User: The target is the phosphohistidine phosphatase SixA from unclassified Elusimicrobiota.

Target sequence: MHQNRQNARHGPDQGYDLVFLRHGHALSTGEAGVLRDCDRPLSERGAAQARKTAIRLKQAGFLPELIIASPFSRAATTADIAAEIFPGARRLGSAALSDGDAAGVLKLLAGAALRPGAGLLLVGHQPLLGFLAGRVMIREAFPLAPAGFVRINTNSDGFAPDPAATLTEFYTPAGNIF

Starting binder: MLKEVDLEGLSFDELAEQFIDWHLAVYGEEEPMPEEEQKERIRRTLENIKKSYPSEEDFKKELRKFIRVLQRVAAQQ

Modelled complex:
């Protein structure tokens, strides 16, 4: 059944559909022949995980208006893979996700000008993503595995703590712990 | 092997050390980089997250909760 965002949540603050996605498994600097951590690429397994995860999200009805990713290669490539599954989504990079800058992420989200009920995909790292998702849900932080995600519905366009927020799914790819 | 300790009464610095140890126990095998570099990155991240809370004590409450989550995850491994 098609339900626009207004049918799912009623009120002046339309519900938002948030996914906090940890990048897939990445090669070491030595394995990849790169010098810097930020250049570590997704492994073949990590790319497969990211694709399976994005397909799972699509099959669950997730439709991001915007994908925001850490600029680190492993996160950016995870987002590129997601963008193949969600080709209509806008793309943005933010160093706040790679720097652990929680305030910067919250400020970015508050300024994103998303439509009511919009989907948003954040691609980044632990422990930041776990803390942010827990903050919105008013619960302990989530232990995200590579290519794992938390999907949350919230009324807050600033992604502040929301007592009415609901956990749609907490997903850990097969073969990962958690 | 890491042992669980009483987290109540610990300073932020002590809690950060506990978090780092448990985070590495859960995720460390997935991060093939020098352990000291991992510790530094995690510590910096915790300092930055702390800034987004109204007080250090408010963040310490959330940090203790996450440590306990990591302990449970590690026990399942």
């Amino acid at each position: 059944m098609h339900q626009n965002r207004q049918n799912a949540r009623h009120g002046p603050d339309q519900g938002y559909d948030l996914v906090f996605l940890r990048h897939g498994h990445a090669l070491s600097t030595g394995e990849a022949g790169v010098l810097r951590d930020c250049d570590r690429p997704l492994s073949e397994r990590g790319a497969a995980q990211a694709r399976k995860t994005a397909i799972r999200l699509k099959q669950a009805g997730f439709l991001p208006e915007l994908i925001i990713a850490s600029p680190f290669s492993r996160a950016a490539t995870t987002a590129d893979i997601a963008a193949e599954i969600f080709p209509g989504a806008r793309r943005l990079g933010s160093a706040a996700l790679s720097d652990g800058d929680a305030a910067g992420v919250l400020k970015l989200l508050a300024g994103a000008a998303l439509r009511p009920g919009a989907g948003l995909l954040l691609v980044g790292h632990q422990p930041l993503l776990g803390f942010l998702a827990g903050r919105v849900m008013i619960r302990e932080a989530f232990p995200l595995a590579p290519a794992g995600f938390v999907r949350i519905n919230t009324n807050s366009d600033g992604f502040a703590p929301d007592p009415a927020a609901t956990l749609t799914e907490f997903y850990t790819p097969a073969g990962n712990i958690f | 092997m890491l042992k669980e300790v009483d987290l109540e009464g610990l300073s932020f610095d002590e809690l950060a050390e506990q978090f780092i140890d448990w985070h590495l126990a859960v995720y460390g095998e997935e991060e093939p980089m020098p352990e000291e570099e991992q510790k530094e990155r995690i510590r910096r991240t915790l300092e930055n997250i702390k800034k987004s809370y109204p007080s250090e004590e408010d963040f310490k409450k959330e940090l203790r909760k996450f440590i306990r989550v990591l302990q449970r995850v590690a026990a399942q491994q």

How does this three-helix minibinder sit?

Reply: Every structure and binding outcome here is a model's prediction, not an assay result. Binder F19, I49, F59 and F66 gather around target F131, while Y27 lies against target Q126 and L144. Salt bridges reach target R22, D37, R40 and E140. Each mutant is built on the reference, the best design so far.

User: Binder N48 hydrogen-bonds to target D99's backbone, and Q77 touches target I177. Does N48Y with Q77W disrupt association?

Reply: Yes, predicted association is severely disrupted. W77 still meets I177, while Y48 rests on target G100 and D101 without the hydrogen bond, a possible cause.

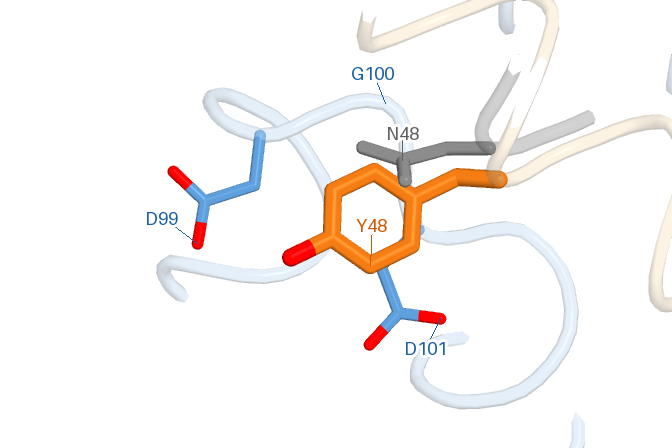
N48Y beside target D99, G100 and D101, with the old side chain gray, the new orange and the target blue. Here and below, any dashes link polar atoms that lie close in one sampled model; the text counts only contacts that most of the models share.

User: Binder M33 touches target D37, and F66 lies against target P127, F131, A141 and F142. Is M33E with F66E tighter or looser?

Reply: Much looser, as modelled. E33 pairs with target R40 but sits near acidic D37. E66 hydrogen-bonds to A141's backbone, yet probably pays for putting charge in a hydrophobic patch.

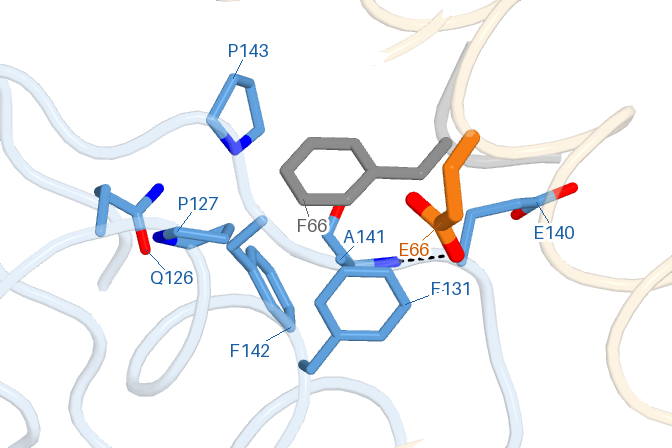
F66E among target P127, F131, A141 and F142.

User: Binder Y27 hydrogen-bonds to target Q126 and L144's backbone, and F59 touches target F131. Is binding gained or reduced with Y27K and F59Q?

Reply: Predicted binding is sharply reduced, and the binder cannot be placed reliably. Losing either aromatic ring could be responsible.

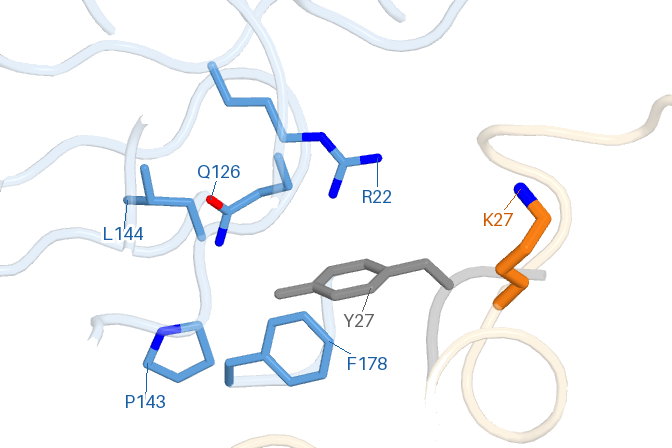
Y27K overlaid on the earlier pose, near target R22, Q126 and L144.

User: Binder E30 pairs with target R22, and V69 contacts target E140 and P143. Does E30M with V69Y raise, lower or preserve binding?

Reply: It greatly lowers computed binding. M30 cannot form the salt bridge, Y69 keeps only P143, and binder Y27 loses its bond to target Q126. The bulkier tyrosine may unsettle the fit.

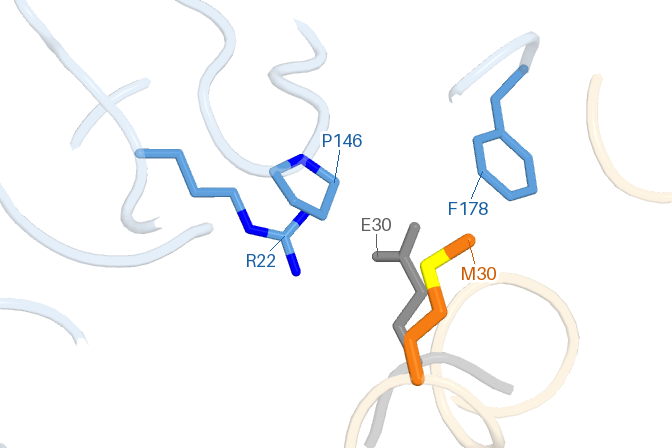
E30M near target R22, P146 and F178.

User: Binder F19 rests on target P127 and F131, and V26 on target F178. Would F19R with V26L improve our hit?

Reply: No, a major setback is predicted, with no dependable pose. Arginine plausibly suits that nonpolar surface poorly, though V26L may contribute.

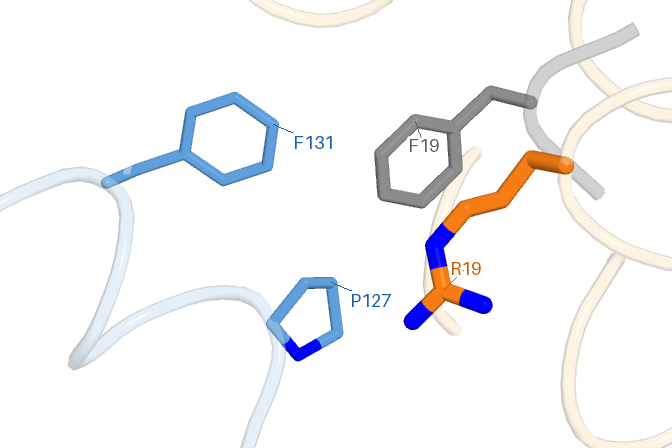
F19R beside target P127 and F131.

User: Binder E31 pairs with target R22 and R40, and F66 sits in the hydrophobic patch. Does E31T with F66W disrupt association?

Reply: Yes, heavily, in the model. T31 makes no lasting contact, and W66 keeps only target F131 and A141, suggesting a larger ring fits less well.

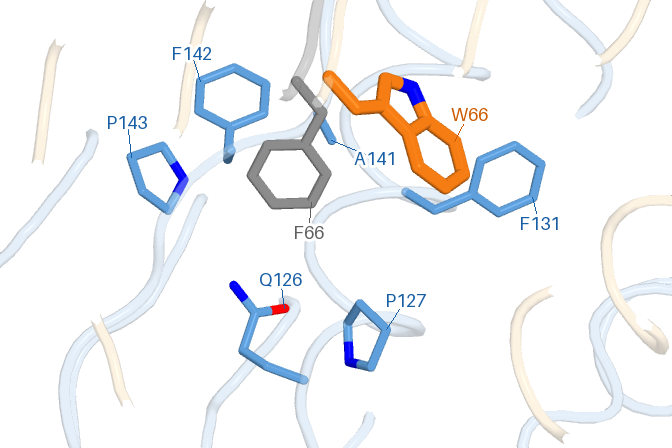
F66W near target P127, F131, A141 and F142.

User: Is E30D with F66V, shortening the partners of target R22 and the hydrophobic patch, tighter or looser?

Reply: Looser, by prediction. D30 loses R22, V66 reaches only target F131 and A141, and binder R72 parts from target E140. Both shorter side chains may lack reach.

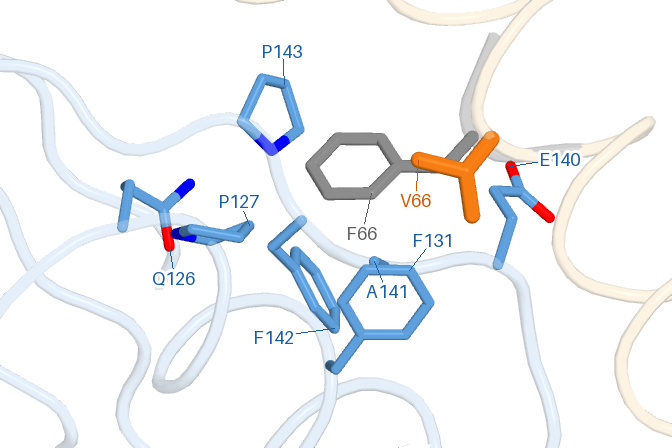
F66V near target F131, E140, A141 and F142.

User: E31W and F59I replace the partners of the two target arginines and of target F131. Is binding gained or reduced?

Reply: Greatly reduced, the model indicates. W31 only grazes R22 and I59 only brushes F131, so lost charge pairing, thinner packing or both may explain it.

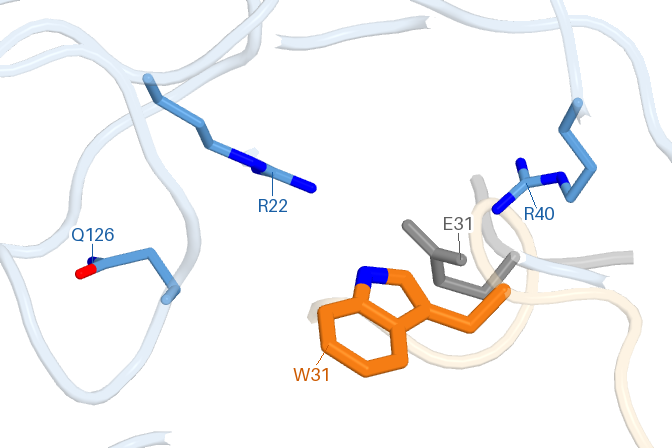
E31W near target R22, R40 and Q126.

User: Binder R41 pairs with target D37, and T45 touches target G100 and P127, both from the second helix. Does R41F with T45S raise, lower or preserve binding?

Reply: It raises predicted binding, and this mutant becomes the reference. F41 settles against target F72 and H125, S45 keeps P127, and binder Y27 gains a hydrogen bond to target P143's backbone. Aromatic packing may outweigh the lost salt bridge, but serine's share cannot be separated.

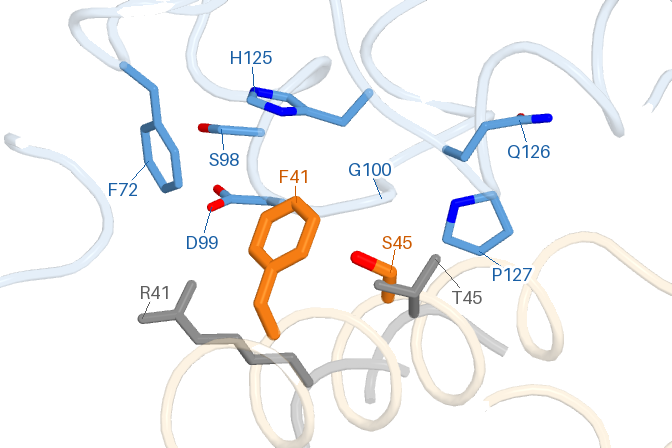
R41F and T45S near target F72, G100, H125 and P127.

User: Binder H23 touches target Q126, while K60 has no stable target contact. Would H23F with K60L be an improvement?

Reply: No, the predicted change is lateral, so the reference stays. F23 also touches Q126 and L60 finds no partner, apparently adding little.

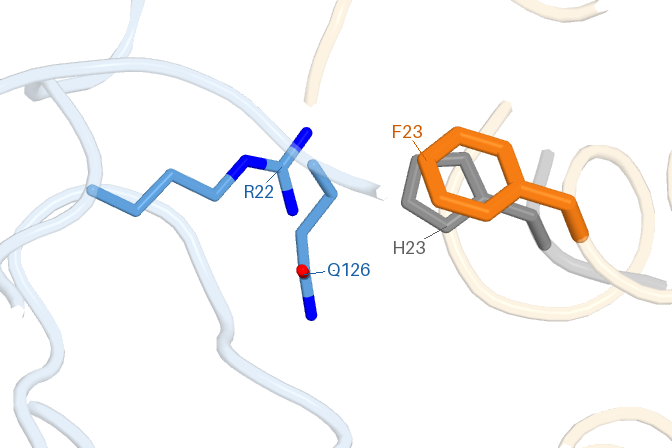
H23F near target R22 and Q126.

User: Binder E30 now hydrogen-bonds to target H25, and S52 to target R135. Does E30D with S52F disrupt association?

Reply: No, modelled association is essentially unaffected. D30 only skims H25, while F52 lies against target A102, A103, L106 and R135. New packing may offset the lost hydrogen bonds.

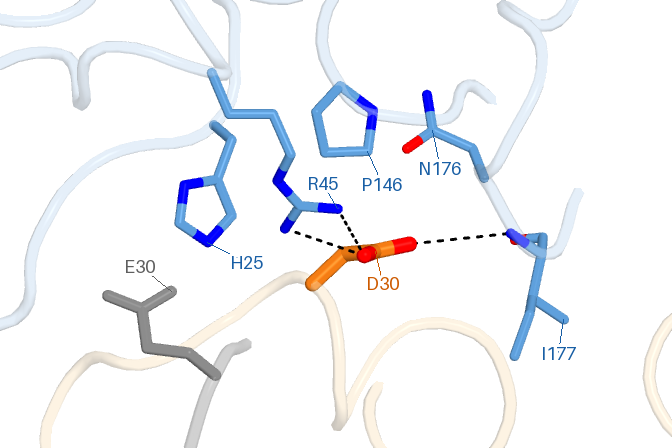
E30D near target H25, R45 and I177, with the old binder overlaid on the new pose.

User: Binder F41 lies on target F72 and H125, and S45 on target P127. Is F41Y with S45D tighter or looser?

Reply: Neither; predicted affinity roughly matches the reference. Y41 trades its packing for a hydrogen bond to target S98's backbone, and D45 touches target G100 and P127. The exchanges seem to balance.

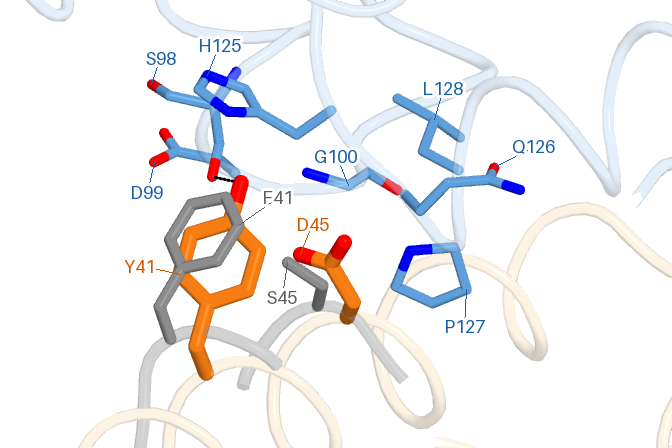
F41Y and S45D near target S98, G100, H125 and P127.

User: Binder H23 touches target Q126, and loop residue Y53 grazes target F131 and R135. Is binding gained or reduced with H23T and Y53W?

Reply: Neither; computed binding hardly moves. W53 spreads over target A102, F131, L132 and R135, but T23 loses contact and binder S52 loses its bond to R135, perhaps cancelling any benefit.

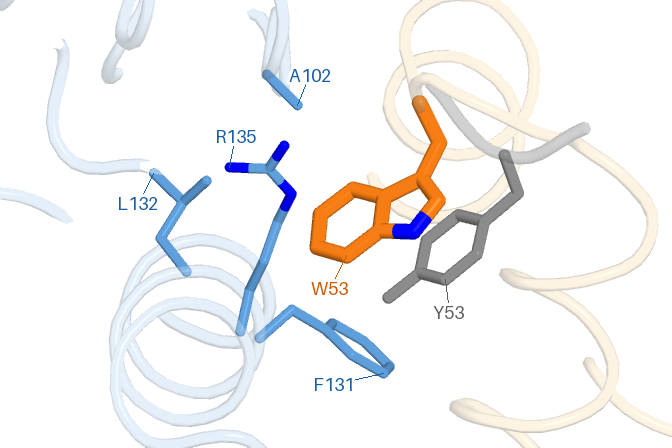
Y53W among target A102, F131, L132 and R135.

User: Binder E31 and Q38 lack persistent target contacts in this reference. Does E31S with Q38D raise, lower or preserve binding?

Reply: It preserves predicted binding. S31 stays unengaged, and D38 pairs with target R40 to no evident benefit. Unlike the earlier substitutions at 31, this one has no steady salt bridge to break.

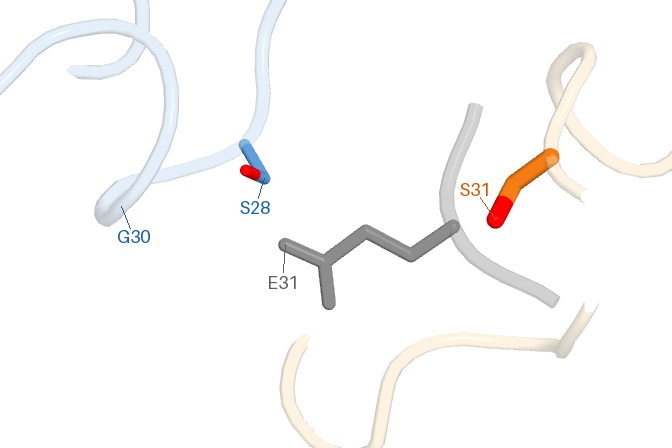
E31S near target S28 and G30.

User: Binder E30 bonds to target H25, and R44 brushes target S98 and D99. Would E30P with R44I improve our hit?

Reply: No, it is a sideways move in the predictions. P30 loses contact and I44 just grazes D99, so both positions appear dispensable in this pose.

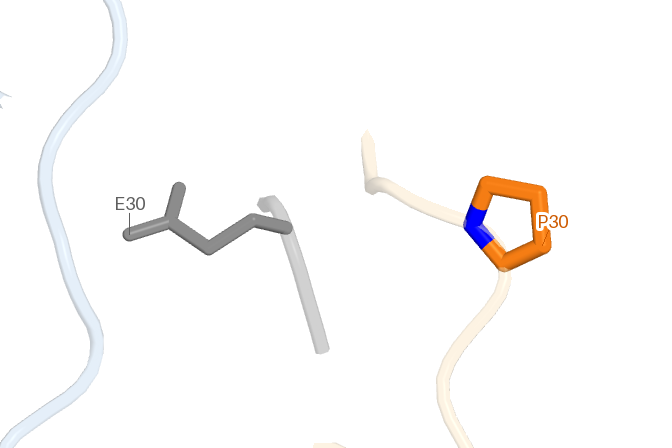
E30P, with the old binder overlaid on the new pose and no target residue close enough to draw.

User: Binder M33 now has no regular target partner, and I42 skims target P127. Does M33Q with I42L disrupt association?

Reply: No, predicted association is promoted, making this the reference. Q33 hydrogen-bonds to target T29's side chain and backbone and rests on target R40, while L42 lightly touches target Q126 and P127. A neutral amide plausibly suits this polar edge, although neither substitution is tested alone.

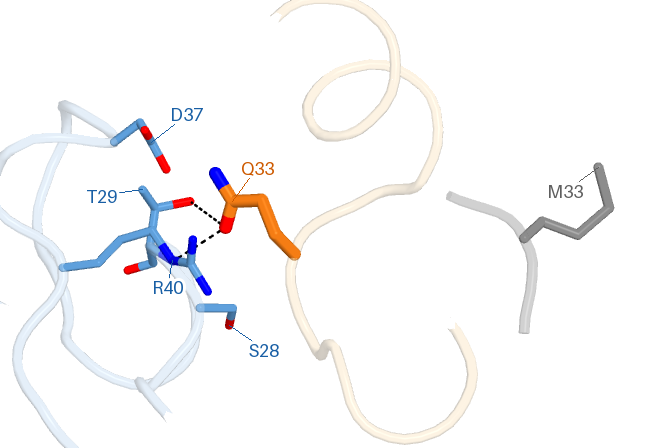
M33Q near target T29, D37 and R40, with the old binder overlaid on the new pose.

User: Binder L42 grazes target Q126 and P127, and V69 contacts target E140 and P143. Is L42A with V69P tighter or looser?

Reply: Far looser, as computed. A42 loses touch, while P69 keeps both partners, so the contacts explain little. Proline may distort the third helix, or alanine may leave a gap.

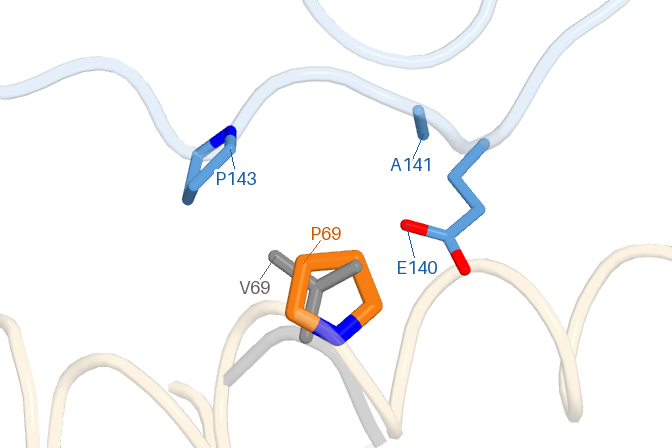
V69P beside target E140, A141 and P143.

User: Which design comes out best, and what does this target want?

Reply: The best predicted binder carries R41F, T45S, M33Q and I42L, and its interface is modelled with confidence.

Final sequence: MLKEVDLEGLSFDELAEQFIDWHLAVYGEEEPQPEEEQKEFLRRSLENIKKSYPSEEDFKKELRKFIRVLQRVAAQQ

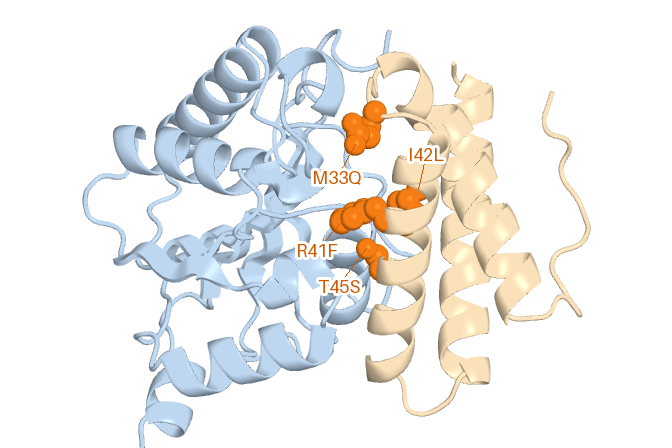
The final complex, with the target pale blue, the binder pale orange and side chains changed from the start as orange spheres.

The predictions favor a hydrophobic center, with binder F19, L46, I49, F59 and F66 covering target P127 and F131. Y27 supplies a ring and hydrogen bonds along the target's P143 and L144 backbone, N48 bonds to target D99's backbone, and compact V69 fits against target P143. They also favor an aromatic at 41, a small polar residue at 45, glutamine at 33 facing target T29, and leucine at 42. Binder positions 23, 52 and 53 tolerate the changes tried, as do 30 and 31 once their starting salt bridges are gone.

Substitutions come in pairs, so individual blame is uncertain, but the predictions argue against charge at 19, 27 or 66, resizing F66, replacing F59 or N48, and tyrosine or proline at 69.